# An antibody Fv against a C-terminal sorting domain

The target is a secretion system C-terminal sorting domain-containing protein from Ignavibacteriota, possibly just one domain of it: MKFYLEQNYPNPFNPSTTIEYKIPDDSFVSLIVYDILGREVKTLVNQQQKPGSYKVLMDGGSLASGTYFYRINYGNKIISRKMLLIK

The starting binder is an antibody Fv: VH: EVQLVQSGAEVKKPGESLKISCKGSGYTSTFYNDGWVRQMPGKGLEWMGVIHLEFGDSRYSPSFQGQVTISADKSISTAYLQWSSLKASDTAMYYCARQEFPDRPSPSYRVLDVWGKGTTVTVSS VL: QSVLTQPPSASGTPGQRVTISCSGSSSNIGANSVYWYQQLPGTAPKLFIYRGKPASSGVPDRFSGSKSGTSASLAISGLRSEDEADYYCAAIDDSIGIRVFGTGTKVTVL

Modelled complex:
């Protein structure tokens, strides 16, 4: 099993989207959403996790339309992707 | 050690074009915002705009929208600031700054802004 | 220009406490974290204070920040000659969607 971060679906989204990722080993995992200015707008995951596949709902109901970035940190490994909220 | 290396000083005439650069050294990631800051002689700091090094998305201060172009080449860890037609009022020091996206809860209080040493631009007849 | 307002200067003798005010609005300081930068003569700015605390271990803990409503303050306790510099507050301004700087304060050590 490989550490992997999927592109969110749907994208663009309104107001919700699903982010899927895969964790190969027990590790502390963080999944944070940022706006274009670098502010943290959501913390979706911030906990110890067992190996497996995970799906997380991203609810953008309180956010303005625009570009957002999500970044997963698994141990010292990082993957990031861009998503577009269109209301 | 990470650092930003800015291109050398420029002496230009009004109407000329110019592109100055800001290259990251020692970086292994591109998940950063690169910002450009103007400081006119004897004056304060002015935030011009920002670009995401990885994704290329940018945002400009209203005072600079349409006046300059900010761009990036992530393959060489470099951001650019560009004028199509310089004015004497563009005479200033131009800094670049590379800003981390904070991660919770670590590092604790650390917020790392790395700044270049600046590029002096002089525009005169 | 949408800027944060600071006094143009502040001074003190070695060992004194100096404070610098930074006045903004509900769209910047009122809504967002406050940054403080130190700019020594002839050098690039350095981030000193983020969210009221030293931004890195290289920043003396005698520097601190606070905010209330739409205003912020930088405090330097135990003033030293090496603190003589220009100081700028900054915050993201939601109305323009980018960071804005304060007008700057020159600190002089007498």
């Amino acid at each position: 099993m490989k550490f992997y971060l999927e592109q969110n679906y749907p994208n663009p989204f309104n107001p919700s989207t699903t982010i899927e990722y895969k964790i190969p080993d027990d590790s502390f995992v963080s999944l944070i959403v940022y706006d274009i200015l670098g502010r943290e707008v959501k913390t979706l995951v911030n906990q110890q996790q067992k190996p497996g596949s995970y799906k997380v709902l991203m609810d953008g109901g309180s956010l303005a339309s625009g570009t957002y970035f999500y970044r997963i940190n698994y141990g010292n490994k990082i993957i990031s992707r861009k998503m577009l909220l269109i209301k | 050690e990470v650092q930003l290396v800015q291109s050398g000083a420029e002496v230009k005439k009004p109407g000329e074009s110019l592109k100055i650069s800001c290259k990251g050294s020692g970086y292994t990631s591109t998940f950063y915002n690169d910002g450009w800051v103007r400081q006119m002689p004897g004056k304060g700091l002015e935030w011009m705009g920002v670009i995401h090094l990885e994704f290329g998305d940018s945002r400009y201060s209203p005072s600079f929208q349409g006046q300059v172009t900010i761009s990036a080449d992530k393959s060489i860890s470099t951001a650019y600031l560009q004028w199509s037609s310089l004015k004497a009022s563009d005479t200033a020091m131009y800094y670049c700054a590379r800003q981390e996206f904070p991660d919770r809860p670590s590092p604790s209080y650390r917020v790392l802004d790395v700044w270049g040493k600046g590029t002096t631009v002089t525009v005169s007849s | 220009q949408s800027v944060l307002t600071q006094p143009p200067s502040a001074s003190g003798t070695p060992g004194q406490r100096v404070t610098i005010s930074c006045s903004g609005s509900s769209s910047n300081i009122g809504a967002n974290s406050v940054y403080w930068y130190q700019q020594l003569p002839g050098t690039a700015p350095k981030l000193f204070i983020y969210r009221g605390k030293p931004a890195s271990s290289g920043v003396p803990d005698r520097f601190s920040g606070s905010k209330s409503g739409t205003s912020a303050s930088l405090a330097i306790s135990g003033l030293r000659s090496e603190d003589e510099a220009d100081y700028y507050c900054a915050a993201i301004d939601d109305s323009i969607g980018i960071r804005v700087f304060g007008t700057g304060t020159k600190v002089t050590v007498l």

Numbering is sequential along each chain. H: and L: mark the binder's heavy and light chains, and unprefixed residues belong to the target. Every structure and binding outcome here is predicted by computation, not measured.

The site combines a strand surface, including Tyr34, Phe69, Arg71 and Ser80 to Lys82, with a loop from Asp35 to Glu40. Initially, H:Phe31, H:His52 and H:Phe55 gather around Phe69, CDR-H3 lies against Tyr34, and the light chain meets Leu37 and Arg39. Each mutant is made from, and compared with, the best design so far: the incumbent.

## 1. H:Phe55 to Asn and H:Phe101 to Trp

Carrying H:Phe55 to Asn and H:Phe101 to Trp, the binder is probably far weaker than the incumbent. H:Phe55, in CDR-H2, normally rests on Phe69, Ser80, Arg81 and Lys82. H:Phe101, in CDR-H3, touches Tyr34 and Gly38, and its backbone hydrogen-bonds to Arg71. With one ring removed and the other enlarged, no reliable binding pose emerges, and the two effects cannot be separated.

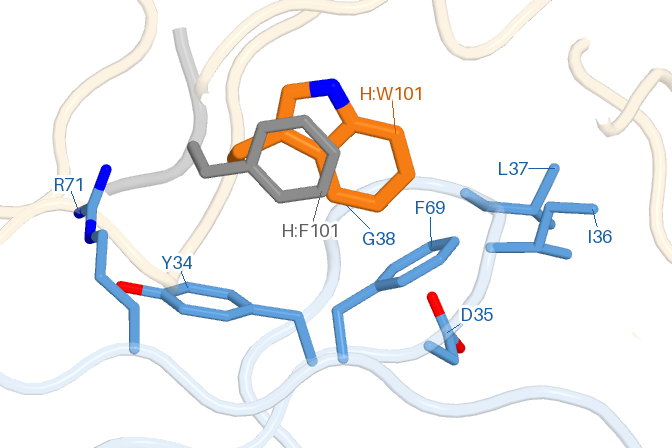
H:Phe101 to Trp, overlaid on the earlier pose near Tyr34, Gly38 and Arg71, with the old side chain gray, the new one orange and target residues blue. Only one of the repeated predictions is pictured each time, with dashes for its possible hydrogen bonds; only those that persist from model to model count as bonds in the text.

## 2. H:Phe55 to Tyr

In the H:Phe55 to Tyr mutant, predicted recognition is much poorer. The ring that covers Phe69 and Ser80 to Lys82 gains only a hydroxyl, yet the complex becomes uncertain. The patch may have neither room nor a hydrogen-bonding partner for a polar tip.

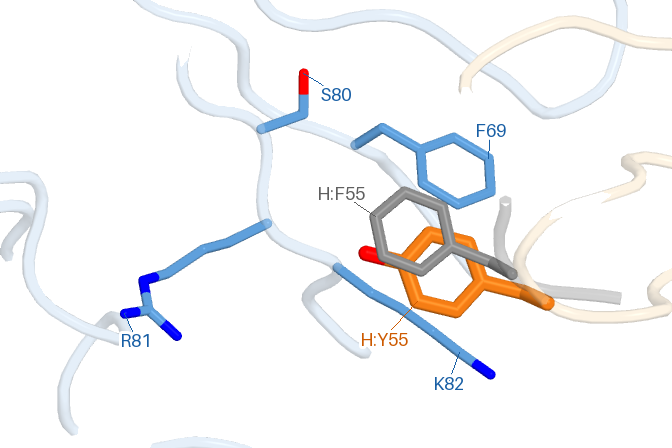
H:Phe55 to Tyr beside Phe69, Ser80, Arg81 and Lys82.

## 3. L:Ile92 to Leu

The CDR-L3 edit L:Ile92 to Leu is predicted to weaken binding sharply. Isoleucine lies against Leu37 and Arg39, whereas with leucine the Fv finds no convincing placement. The two differ only in branching, and the contacts do not explain so large an effect.

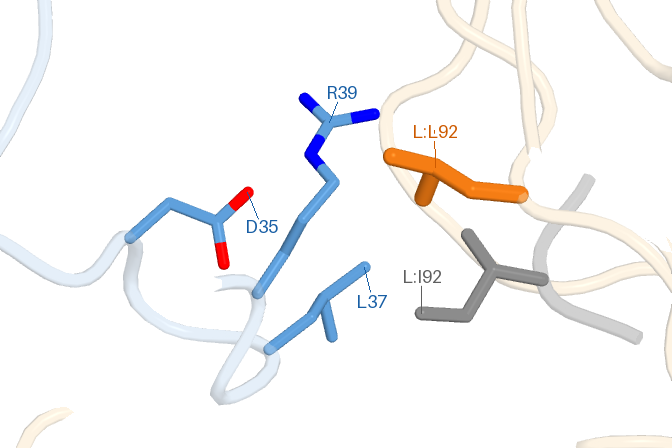
L:Ile92 to Leu beside Asp35, Leu37 and Arg39.

## 4. H:Asn33 to Gln

The H:Asn33 to Gln mutant should bind far less tightly than the incumbent. This CDR-H1 asparagine hydrogen-bonds to the backbone of Ile36, while glutamine merely grazes Ile36 and Gly38. The extra methylene probably misplaces the amide, giving up the bond without useful packing in return.

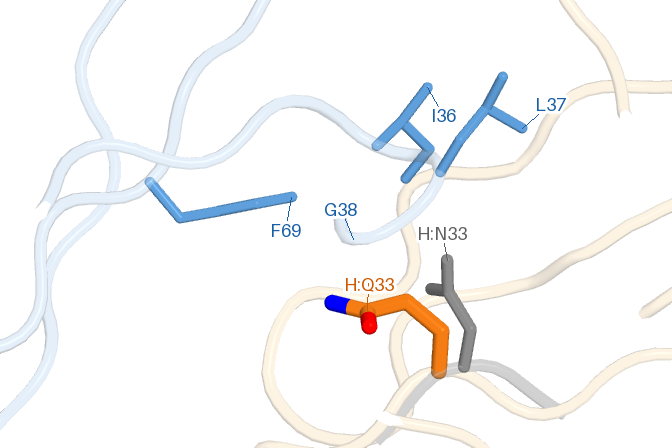
H:Asn33 to Gln near Ile36, Gly38 and Phe69.

## 5. H:Phe55 to Lys and L:Ile92 to Leu

Our model estimates that H:Phe55 to Lys with L:Ile92 to Leu greatly diminishes binding. No dependable pose remains to show contacts with the Phe69 patch or Leu37. Lysine would bring positive charge toward Arg81 and Lys82, but the leucine edit is damaging alone, so lysine's share is unknown.

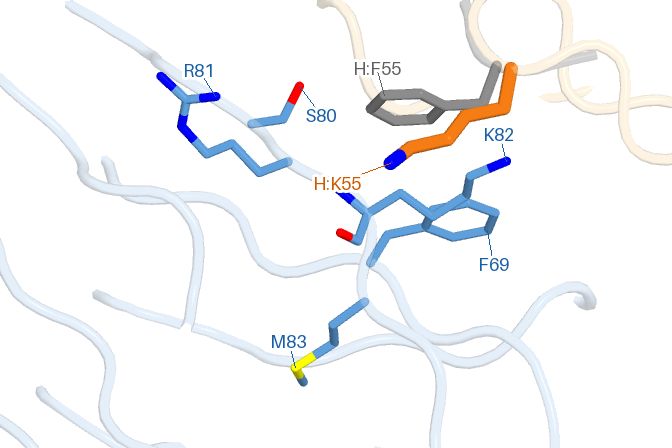
H:Phe55 to Lys, overlaid on the earlier pose near Phe69, Arg81 and Lys82.

## 6. H:Asp57 to Thr and L:Ile92 to Ala

When H:Asp57 to Thr and L:Ile92 to Ala are applied, binding should weaken. The CDR-H2 aspartate forms a salt bridge with Lys82 and touches Ile36 and Phe69. The mutant docks differently, with threonine against the target's Leu57, and alanine against Lys87 instead of Leu37 and Arg39. Losing the charge, the hydrophobic bulk or both may release the original pose.

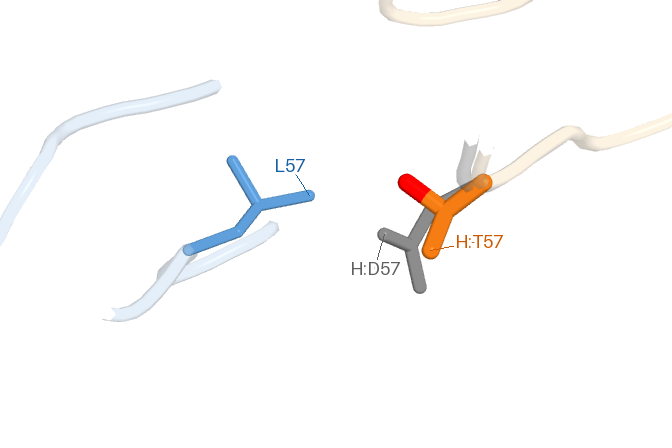
H:Asp57 to Thr near the target's Leu57, with the old binder overlaid on the new pose.

## 7. H:Phe55 to Val

With H:Phe55 to Val, the binder is probably much weaker. Valine reaches Thr67 and Phe69 but not Ser80 to Lys82, and H:Asp57 loses both its salt bridge and its Phe69 contact. New contacts, from H:Asn33 to the Leu37 backbone and from H:Phe101 to Phe69, do not compensate. Hydrophobicity without the ring's reach appears insufficient.

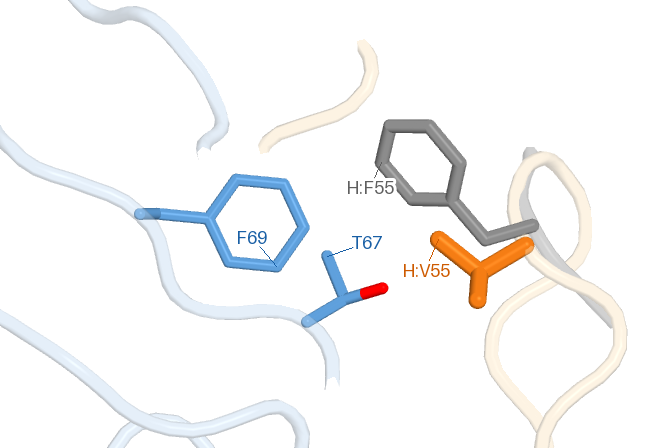
H:Phe55 to Val near Thr67 and Phe69, with the old binder overlaid on the new pose.

## 8. H:Asp34 to Ile and H:Asp103 to Val

In the mutant combining H:Asp34 to Ile and H:Asp103 to Val, predicted recognition improves, making it the new incumbent. H:34, in CDR-H1, has no stable target contact before or after. H:103, in CDR-H3, only skims Ser30, Ile32, Tyr34, Arg71 and Asn73 in either form, while H:Phe101 gains packing on Phe69. Replacing the carboxylates may ease burial or settle the binder's loops, but neither edit can be credited alone.

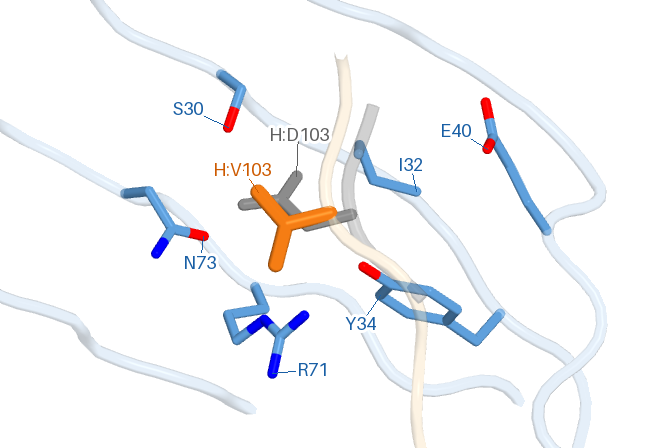
H:Asp103 to Val near Ser30, Ile32, Tyr34, Arg71 and Asn73.

## 9. H:Phe55 to Gln

The CDR-H2 edit H:Phe55 to Gln is expected to weaken binding severely. The packing on Phe69 and Ser80 to Lys82 gives way to an unresolved pose. A flexible, polar amide is presumably a poor substitute for a flat, nonpolar ring.

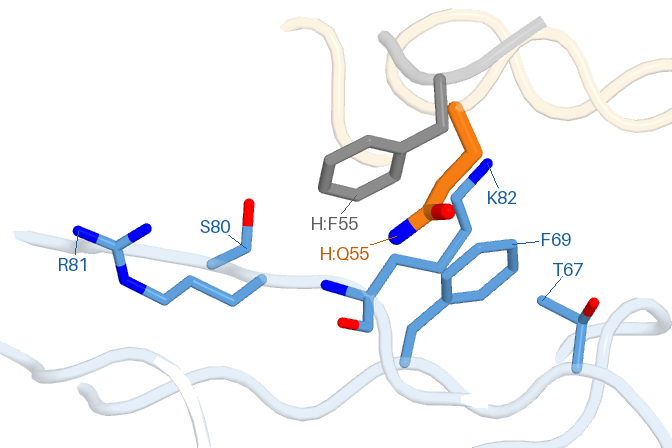
H:Phe55 to Gln, overlaid on the earlier pose near Phe69, Ser80, Arg81 and Lys82.

## 10. H:Pro102 to Ser

The H:Pro102 to Ser mutant should bind less tightly than the incumbent. Serine keeps the backbone hydrogen bond to Tyr34 but loses proline's packing against it, although H:Asp57 gains packing on Lys82. Proline probably supplies both nonpolar surface and stiffness to CDR-H3.

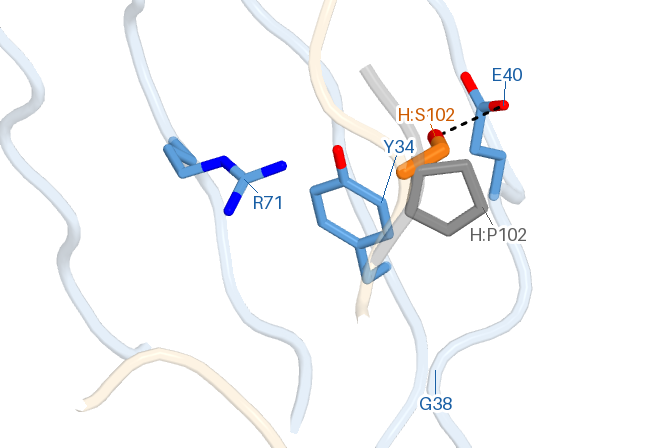
H:Pro102 to Ser near Tyr34, Gly38, Glu40 and Arg71.

## 11. L:Ile96 to Leu

Our model estimates that L:Ile96 to Leu leaves binding about the same. Neither side chain at this CDR-L3 position holds a contact with the target, which may explain the tolerance. A hydrogen bond appears between L:Arg99 and the Leu37 backbone without clear benefit, and the edit is not kept.

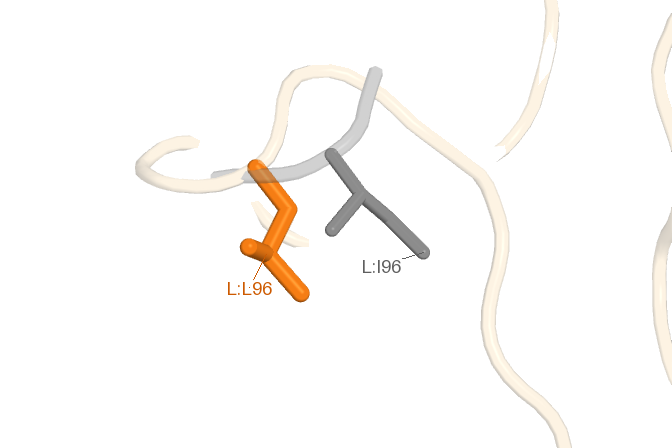
L:Ile96 to Leu, with no target residue close enough to draw.

## 12. H:Val103 to Leu and L:Ile92 to Arg

When H:Val103 to Leu and L:Ile92 to Arg are combined, binding should weaken. Leucine brushes the same residues as valine. Arginine retains the packing on Leu37 and Arg39 and adds a salt bridge to Asp35, but places its positive charge near Arg39. Repulsion may outweigh the new bridge, though the leucine could also contribute.

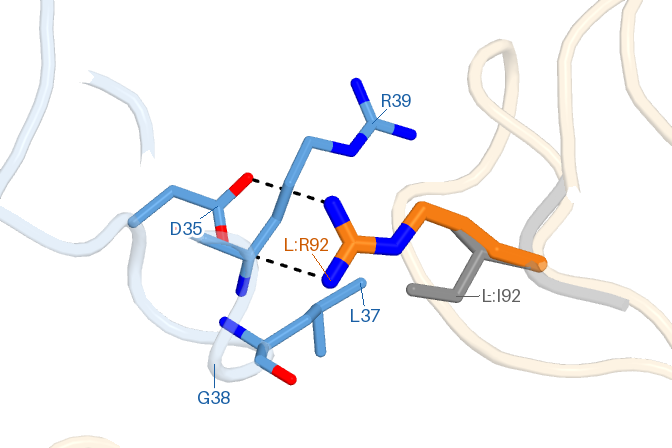
L:Ile92 to Arg beside Asp35, Leu37 and Arg39.

## 13. H:Ser29 to Gly and H:Val103 to Asp

Carrying H:Ser29 to Gly and H:Val103 to Asp, the binder is probably far weaker. Glycine loses serine's faint touch on Ile78, and the pose shifts, with the restored aspartate pressing on Arg39 in a salt bridge. H:Asn33 gains a bond to the Leu37 backbone, but H:Phe101 leaves Tyr34 and Gly38, and H:Asp57 leaves Ile36. The charge may pull CDR-H3 out of place, or glycine may loosen CDR-H1.

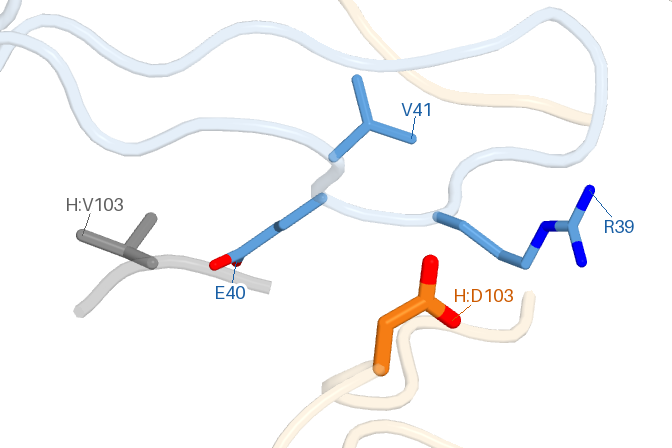
H:Val103 to Asp near Arg39, Glu40 and Val41, with the old binder overlaid on the new pose.

## 14. H:Phe55 to Asn and H:Arg104 to Leu

In the mutant with H:Phe55 to Asn and H:Arg104 to Leu, predicted recognition is much poorer. In the incumbent, this CDR-H3 arginine lies along Ile32 and Glu40, forms a salt bridge with Glu40 and hydrogen-bonds to Thr43. Leucine can make neither polar bond, and the mutant has no trustworthy pose. Losing the H:Phe55 ring could account for that by itself.

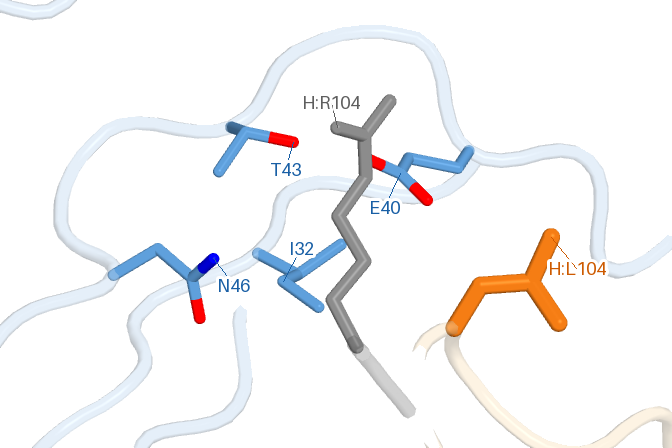
H:Arg104 to Leu, overlaid on the earlier pose near Ile32, Glu40 and Thr43.

## 15. H:Arg59 to Met and H:Arg104 to Tyr

The pairing of H:Arg59 to Met with H:Arg104 to Tyr is predicted to weaken binding. In CDR-H2, methionine settles on Ile36 and Leu37, where arginine only grazes Ile36. Tyrosine keeps the Ile32 contact and adds packing on Asn46 and a backbone hydrogen bond to Ser30, but forfeits the bonds to Glu40 and Thr43. That loss plausibly dominates, although the edits are not tested separately.

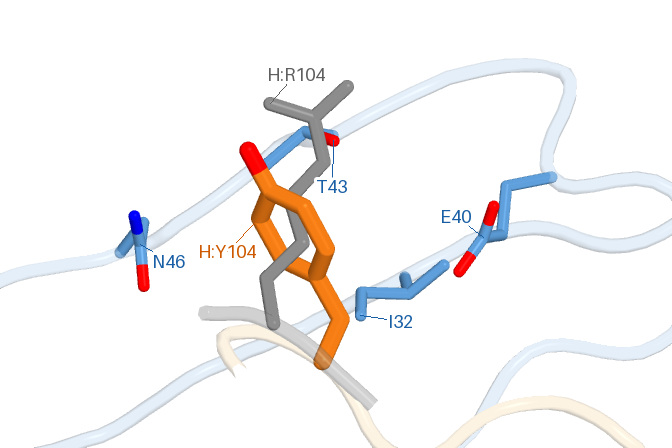
H:Arg104 to Tyr near Ile32, Glu40, Thr43 and Asn46.

## 16. H:Asn33 to Trp

The H:Asn33 to Trp mutant should bind more tightly, and it becomes the incumbent. Tryptophan preserves the hydrogen bond to the Ile36 backbone while packing against Tyr34, Gly38 and Phe69. Its neighbours adjust: H:Phe101 gives up Tyr34 and Gly38, H:Asp57 leaves Ile36, H:Arg59 meets Ile36 and Leu37, and H:Val103 meets Glu40. Unlike glutamine, the indole apparently offers a well-placed donor together with a broad nonpolar face.

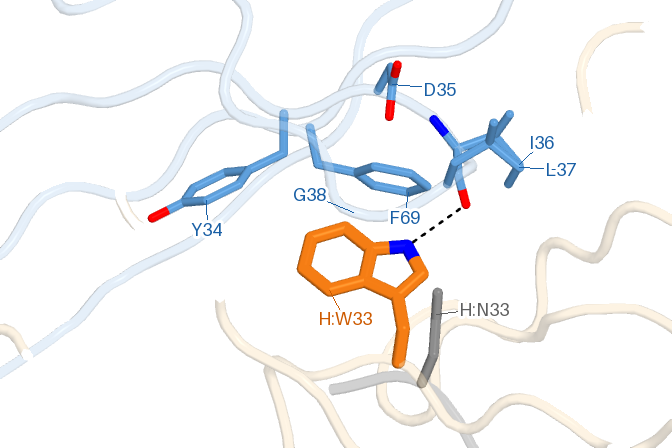
H:Asn33 to Trp among Tyr34, Ile36, Gly38 and Phe69.

## 17. H:Ser29 to Asp

Our model estimates that H:Ser29 to Asp boosts binding, and the edit is kept. Aspartate rests on Ile78, which serine only brushes. Elsewhere, H:Trp47 packs on Leu37, H:Gln99 replaces L:Arg99 in bonding to the Leu37 backbone, and H:Glu100 comes close to the like-charged Glu40. Nearby Arg71 might favor an acid at H:29, but no salt bridge appears, so the gain may come from closer packing.

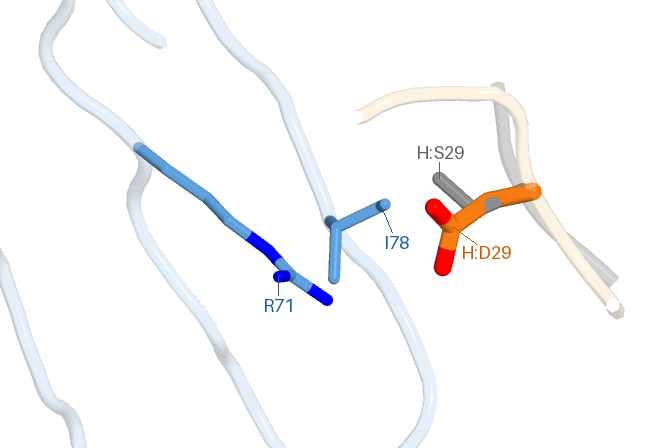
H:Ser29 to Asp near Arg71 and Ile78.

## What the target asks of a binder

The best design overall carries H:Ser29 to Asp, H:Asn33 to Trp, H:Asp34 to Ile and H:Asp103 to Val. It is predicted to bind far better than the start, with a confidently modelled interface.

Its sequence: VH: EVQLVQSGAEVKKPGESLKISCKGSGYTDTFYWIGWVRQMPGKGLEWMGVIHLEFGDSRYSPSFQGQVTISADKSISTAYLQWSSLKASDTAMYYCARQEFPVRPSPSYRVLDVWGKGTTVTVSS VL: QSVLTQPPSASGTPGQRVTISCSGSSSNIGANSVYWYQQLPGTAPKLFIYRGKPASSGVPDRFSGSKSGTSASLAISGLRSEDEADYYCAAIDDSIGIRVFGTGTKVTVL

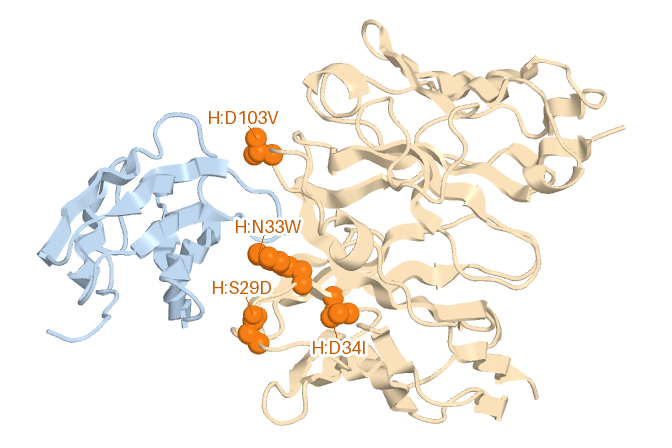
The final complex, with the target pale blue, the binder pale orange and side chains that differ from the start as orange spheres.

The predictions favor an aromatic cluster around Phe69 and Tyr34. H:55 prefers phenylalanine to tyrosine, valine or glutamine, and H:33 does best with tryptophan, which both packs and bonds to the Ile36 backbone. H:Phe31 and H:His52 complete the cluster, though neither is varied.

On the target's loop, the modelled interface surrounds Leu37 with nonpolar side chains: L:Ile92, H:Trp47, H:Val50 and H:Phe101. CDR-H3 finally makes backbone hydrogen bonds to Gly38 and Glu40 through H:Phe101 and H:Val103. Around the edge, H:Asp57 pairs with Lys82, L:Asp94 and L:Asn32 hold Arg39, and H:Asp29 rests on Ile78. The predictions also favor the nonpolar pair H:Ile34 and H:Val103, and support keeping H:Pro102 and, less certainly, H:Arg104, although neither of those two is among the final contacts.

The computed outcomes argue against replacing H:Phe55 or L:Ile92, even conservatively, and against losing the backbone bond at H:33. They also caution against valuing a salt bridge in isolation, since mutants that gain one alongside a like-charge neighbour or a shifted pose are predicted to bind less well.